Interviewer: What is the target?

Designer: It is a probable nicotinate-nucleotide adenylyltransferase from Actinomycetota. The site centres on an exposed strand, with loops and a helix end nearby.

Interviewer: We start from a 63-residue minibinder.

Target sequence: MIKIKNCAIFGGTFDPIHNGHLHLIKSILDLERFERLVIVPAGDPWQKDTEASSNQRLEMLELAIAGVGVEISNCELNRVGPSYAIDTVKELRDEFPAEQYTWVLGSDAFAKIETWHKIEELVELVDFLVVVRPGSSSPTPSLKMRFEIIELGALDISATAIRKKVATRQSVAELVPAQVWQYIKANGLYGAA

Starting binder: SARMEEKVEERERHIEVRIYIYDDDGYWPVFSVVFPKDSDPDYKKERAEKLLKKARKQMEKLQ

Predicted complex (target, then binder):
């Protein structure tokens, strides 16, 4: 069967998915380098504390990316125990066959890349695309690996700031897709009334 | 020894300036910046020169 050439992987907690994530997703697609972009929501108990459940984060993600032309993989959400990028890549190779995989991440995560579980094996399986704001930099690792630091325009939006605004009765209508904001309110997420 | 190459790649809506490094294992891009097609040429030159400076620093780490 025909494999695609390059599959991009974008992991995140998405608590909630917001317009900053969507802007990044669109920017990645506009590079015209990847035949597929797979969004991987992080597993709850071993990655981060999250306020929305795994199912709620997934539902908001599905609402946000409807018609955008990207895929979601539930592999981390379905995993029992800790979720490591090396395991995710191995599962995605079966789920979404491609000749090459590119792990998309920010500079904060890349600064800690040498601490990732089995990083010496992981670097043989994927390239890294490190997104930074124009004029910003990223520390580069001592470990030899294939990475590209790319300056892309970005929106200054954070999920933490959104959760705080909702908890203090502030509207986030301009920070998330309308359907996501409706979902947050309907389900009382983050202290919404 | 390692060496660098700058490539300008034109796409439908934007231009990429990518800096590649070549060594014994092959080559790959290491630094990129993306411009809208209507960007100021002087601004593009300034940003490209900054990328080359970053790439030279990275090449020193490969030595």
């Amino acid at each position: 069967m025909i494999k695609i050439k390059n599959c991009a992987i974008f992991g995140g907690t998405f608590d909630p998915i917001h317009n900053g994530h969507l802007h990044l997703i669109k920017s990645i697609l506009d590079l015209e380098r990847f035949e597929r972009l797979v969004i991987v929501p992080a597993g709850d108990p071993w990655q981060k504390d999250t306020e929305a459940s795994s199912n709620q984060r997934l539902e908001m993600l599905e609402l946000a990316i409807a018609g955008v032309g990207v895929e979601i993989s539930n592999c981390e959400l379905n995993r029992v125990g800790p979720s490591y990028a090396i395991d995710t890549v191995k599962e995605l190779r079966d789920e979404f066959p491609a000749e090459q995989y590119t792990w998309v991440l920010g500079s904060d995560a890349f600064a800690k890349i040498e601490t990732w579980h089995k990083i010496e094996e992981l670097v043989e399986l994927v390239d890294f695309l490190v997104v930074v704001r124009p004029g910003s930099s990223s520390p580069t690792p001592s470990l030899k690996m294939r990475f590209e630091i790319i300056e892309l325009g970005a929106l200054d939006i954070s999920a933490t700031a959104i959760r705080k605004k909702v908890a203090t009765r502030q509207s986030v209508a301009e920070l998330v897709p309308a359907q996501v904001w409706q979902y947050i309110k309907a389900n009382g997420l983050y202290g919404a009334a | 020894s390692a060496r660098m190459e700058e490539k300008v790649e034109e796409r439908e809506r934007h231009i990429e300036v990518r800096i590649y490094i070549y060594d014994d294992d092959g080559y790959w891009p290491v630094f990129s910046v993306v411009f809208p097609k209507d960007s100021d040429p002087d601004y593009k030159k300034e940003r490209a020169e900054k990328l080359l400076k970053k790439a030279r620093k990275q090449m020193e780490k490969l030595q």

How do they meet?

Designer: The binder's third strand pairs with the target's I149 and E151 through backbone hydrogen bonds. Its helix reaches the target loop carrying S136 and T140, and its second strand forms salt bridges with target R33, K144 and E148. Every structure and outcome here is a prediction, with no measured affinity behind it.

Interviewer: Each step is compared with the reference, the best design so far. What does V30A, in the pairing strand, do?

Designer: It is predicted to be harmless, so the reference stays. Alanine keeps the backbone bond to target I149, adds one to F147 and rests against E148, without a clear overall gain.

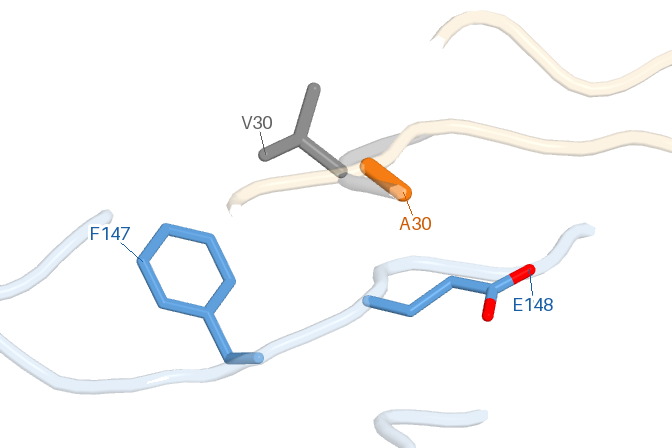
V30A near target F147 and E148, with the old side chain gray, the new one orange and target residues blue. These views use one predicted model apiece and draw its polar contacts as dashes; some don't hold up in repeat predictions, and the text doesn't count them.

Interviewer: What about E12N and R13Y in a loop, with S32Y in the pairing strand?

Designer: The set is expected to hurt, and no reliable pose emerges. It removes like-charge pairings with target E32 and K26, but also replaces the small serine bonded to E148. Tyrosine may crowd that spot, though the mutations can't be judged separately.

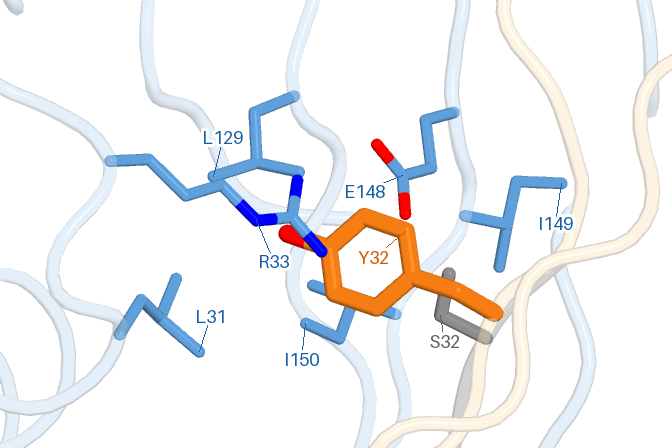
S32Y laid onto the earlier design's pose, near target R33, E148 and I150.

Interviewer: And P29A, in the pairing strand?

Designer: This is predicted to be very helpful and becomes the reference. Proline lay against target E148, whereas alanine lies against F147. Binder Y27 gains contacts with target E124 and K144, and binder R13 a salt bridge with D30. Proline restricts the backbone, so removing it plausibly lets the strand settle better.

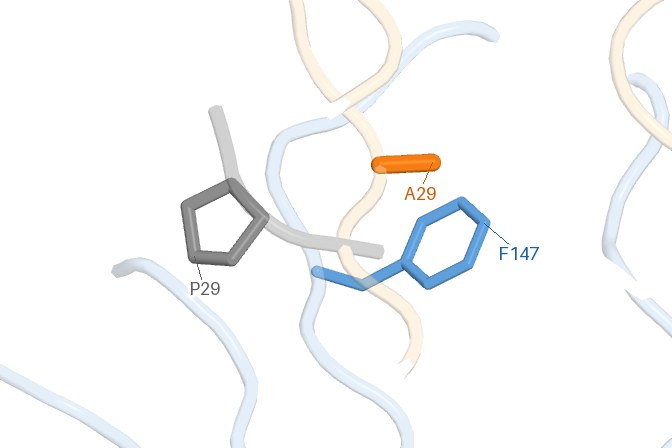
P29A beside target F147, with the old binder laid onto the new pose.

Interviewer: With A29 in place, how do R13K, S32A and the helix mutation Q58E fare?

Designer: Together they are expected to hurt badly. K13 loses the bridge to target D30. A32 trades its side-chain bond to E148 for packing on E148 and I150, while E58 still bonds to T140. Binder Y27, W28 and F31 each lose a contact, but no single cause stands out.

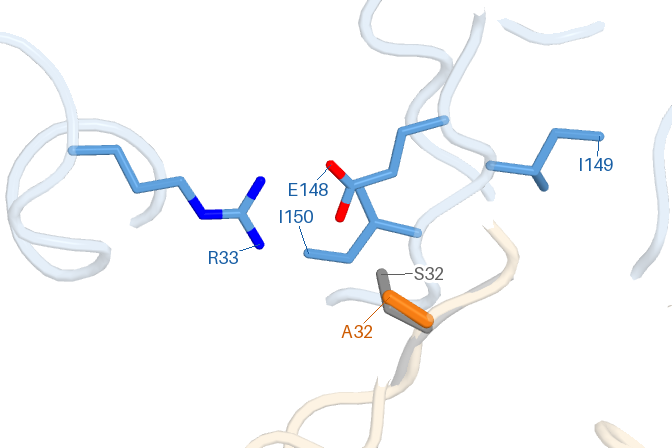
S32A among target R33, E148, I149 and I150.

Interviewer: And S32A alone?

Designer: Alone it is predicted to be harmless, and the reference is unchanged. The backbone bonds to target I149 and E151 survive, so the hydroxyl seems dispensable. The previous loss probably involves R13K, Q58E or the combination.

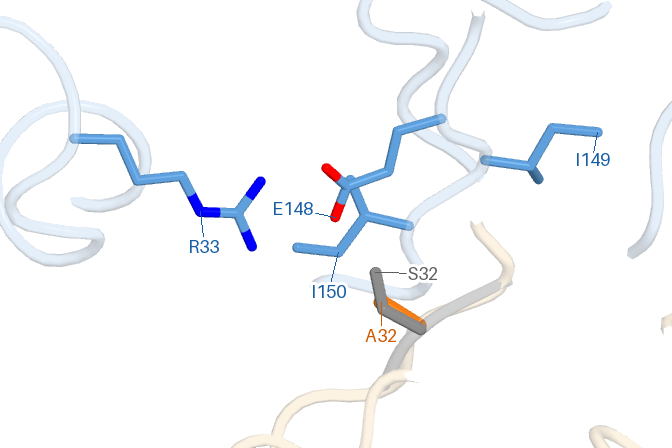
S32A on its own, near target E148 and I150.

Interviewer: What of G26E and F31M in the third strand, with R47H in the helix?

Designer: They are predicted to be very harmful. Glycine grazed target R146, and glutamate finds no stable partner. Methionine only brushes I149, where phenylalanine covered both it and T140. Histidine, shorter than arginine and mostly uncharged, loses the salt bridge to E151. Any of these could matter.

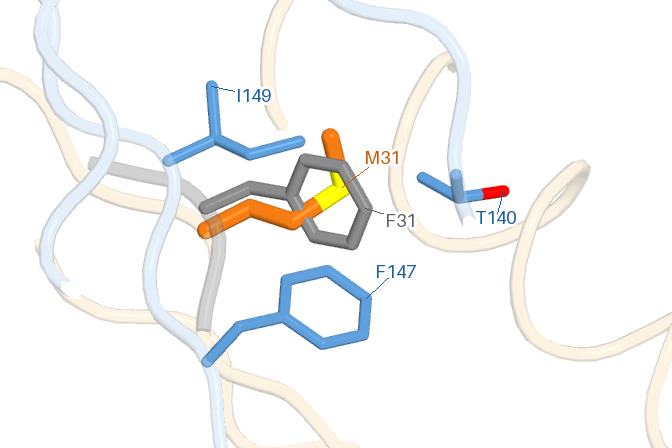
F31M beside target T140, F147 and I149.

Interviewer: Does V30A behave differently with A29 present?

Designer: Again the prediction is harmless, and it isn't kept. Either residue bonds to the backbone of target F147 and I149. Elsewhere, binder S32 and Q58 gain packing while R13 loses its bridge to target D30.

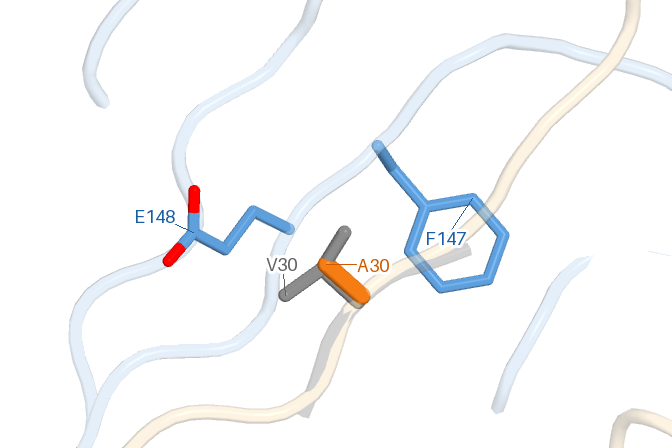
V30A in the A29 background, near target F147 and E148.

Interviewer: What happens with K61T, near the helix's end?

Designer: Expect it to hurt a great deal. Lysine hydrogen-bonds to both the backbone and side chain of target T140, and threonine is probably too short to reach. Binder V34 also loses its backbone bond to target E151.

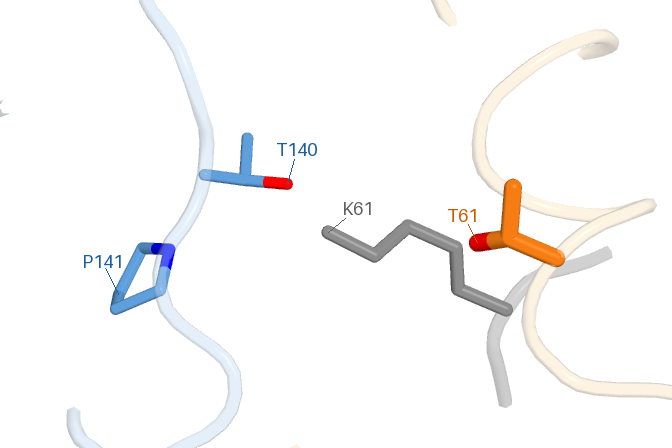
K61T near target T140 and P141.

Interviewer: And K54S, further back along the helix?

Designer: That is predicted to be very harmful too. Lysine bonds to the backbone of target S136, lies against S137 and pairs with E151. Serine holds none of these, suggesting that this position needs reach and perhaps charge.

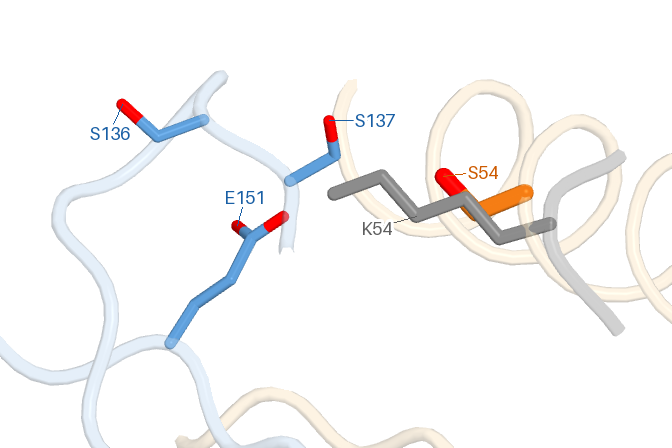
K54S near target S136, S137 and E151.

Interviewer: What about G26Y, at the start of the third strand?

Designer: It is expected to hurt severely. Tyrosine adds packing on target K144 and R146, but binder Y27, W28 and F31 lose contacts with E124, D127 and T140 respectively. Glycine may permit a backbone shape that positions these neighbours.

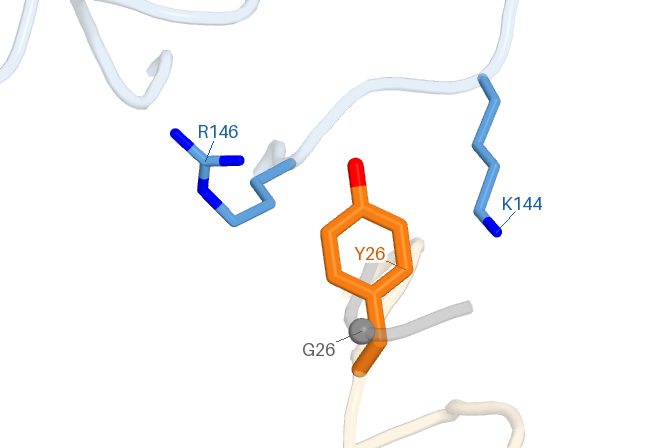
G26Y beside target K144 and R146.

Interviewer: Take D23V in the second strand, with Y27I and V30H in the third.

Designer: The combination is predicted to be very harmful, leaving no trustworthy pose. It removes the charge that pairs with target K144 and the ring lying on K144 and M145, and puts a larger residue beside E148. Their separate effects are unknown.

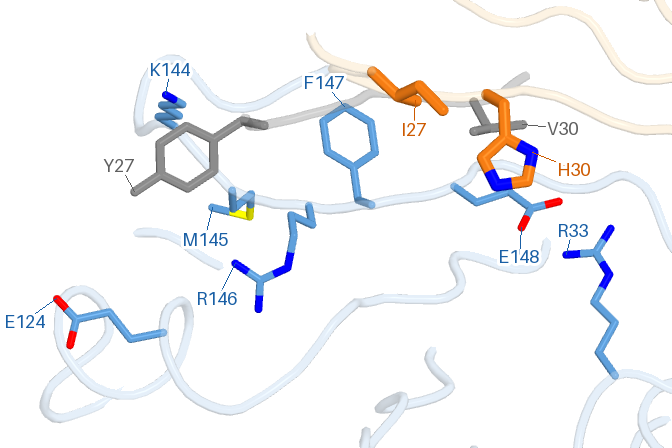
V30H and Y27I near target E124, K144, M145 and E148.

Interviewer: How about G26P, A29L and V30P, all in the third strand?

Designer: These are expected to hurt heavily, and the binder's placement becomes uncertain. Proline has no amide hydrogen, so at position 30 it can't fully reproduce the pairing with target F147 and I149. Stiffening position 26 or enlarging 29 could also contribute.

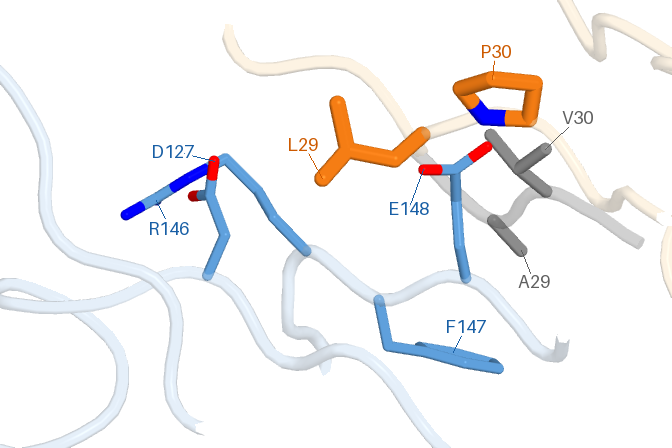
V30P and A29L near target D127, R146, F147 and E148.

Interviewer: And E16Q in the second strand, with K50F and Q58Y in the helix?

Designer: This set is predicted to be helpful and becomes the reference. Q16 exchanges a salt bridge with target R33 for a bond to L31's backbone. F50 skims S136 and E151, where lysine had no lasting contact. Y58 gives up a hydrogen bond to T140 and packs on T140 and F147, while binder K54 loses its bridge to E151. A ring plausibly suits that partly nonpolar patch, but the credit is shared.

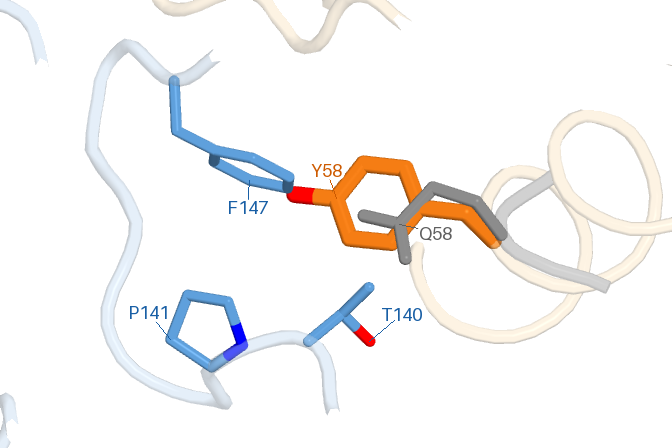
Q58Y beside target T140, P141 and F147.

Interviewer: From that design, what does P36S do at the third strand's end?

Designer: It is predicted to be harmless and isn't adopted. Neither residue holds a contact with the target, though binder K54 gains a bond to the backbone of target S138.

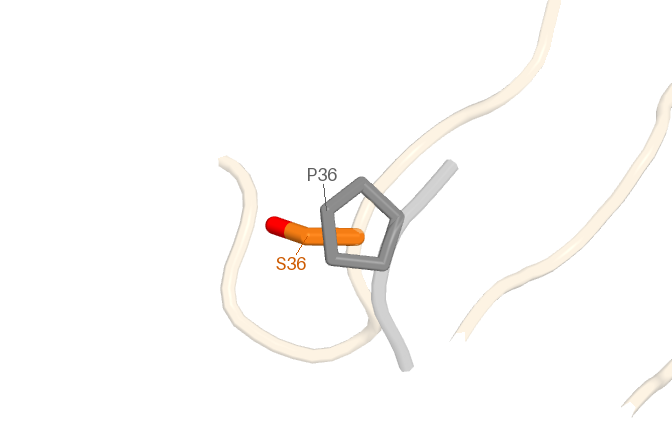
P36S, with no target residue close enough to be drawn.

Interviewer: And R3Y, in the first strand?

Designer: No real change is expected, so the reference stands. Both side chains lie away from the target, which probably explains the tolerance.

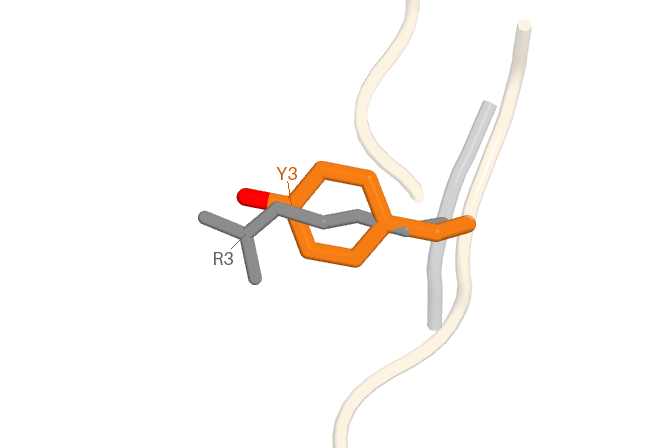
R3Y, with no target residue in drawing range.

Interviewer: What does V30A do in this background?

Designer: Here it is expected to help, and it joins the reference. The backbone bonds to target F147 and I149 and the packing on E148 are unchanged, so the contacts don't explain the gain. Given its earlier neutral results, the benefit may depend on the surrounding mutations.

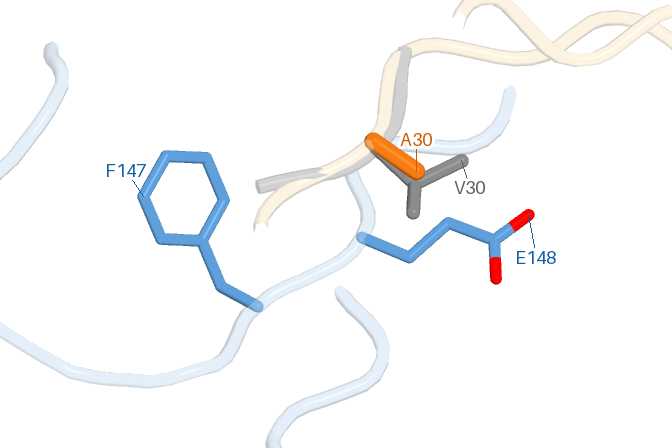
V30A alongside Q16, F50 and Y58, near target F147 and E148.

Interviewer: What about V34S in the pairing strand, with R47I and Y58A in the helix?

Designer: They are predicted to be very harmful, with no dependable pose. They remove the valine lying on target I150 and L152, the arginine paired with E151, and the ring covering T140 and F147. Weakening all those areas at once may be too much.

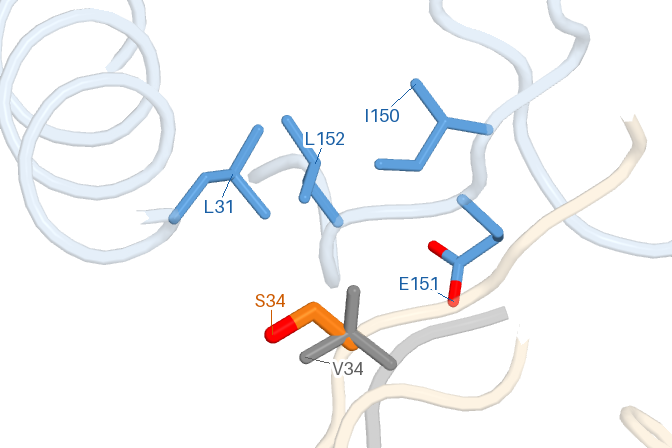
V34S near target L31, I150, E151 and L152.

Interviewer: Which design comes out best?

Designer: It carries E16Q, P29A, V30A, K50F and Q58Y. It is predicted to be far better than the start, with a confidently modelled interface.

Final binder: SARMEEKVEERERHIQVRIYIYDDDGYWAAFSVVFPKDSDPDYKKERAEFLLKKARKYMEKLQ

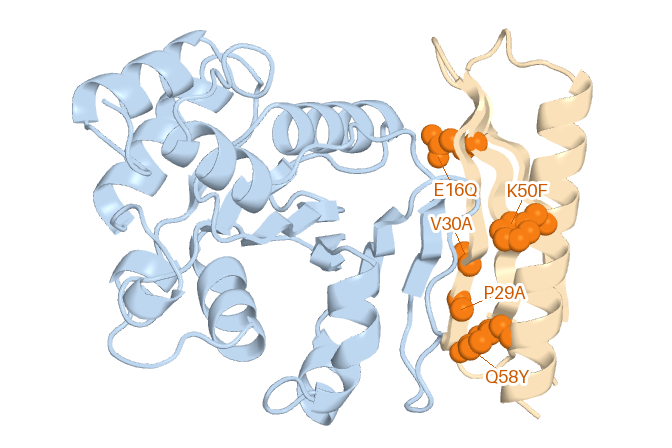
The whole final complex, with the target pale blue, the binder pale orange and side chains that differ from the start as orange spheres.

Interviewer: So what does this target want from a binder?

Designer: The predictions favor a strand whose positions 30, 32 and 34 pair with the backbone of target F147, I149 and E151. Alanine suits binder positions 29 and 30, and serine or alanine suits 32. The best model packs binder Y27, W28, F31, V34 and Y58 against the target's M145 to L152 stretch, though these aren't tested singly.

On the helix, the predictions favor long lysines at 54 and 61, reaching target E151 and T140. Binder R47, D23 and R18 also pair opposite charges with target E151, K144 and E148.

They argue against proline at 29, shortening either lysine and putting bulk in place of G26. Proline at 30 and large residues at 30 or 32 are also suspect, though that evidence comes only from combined mutations.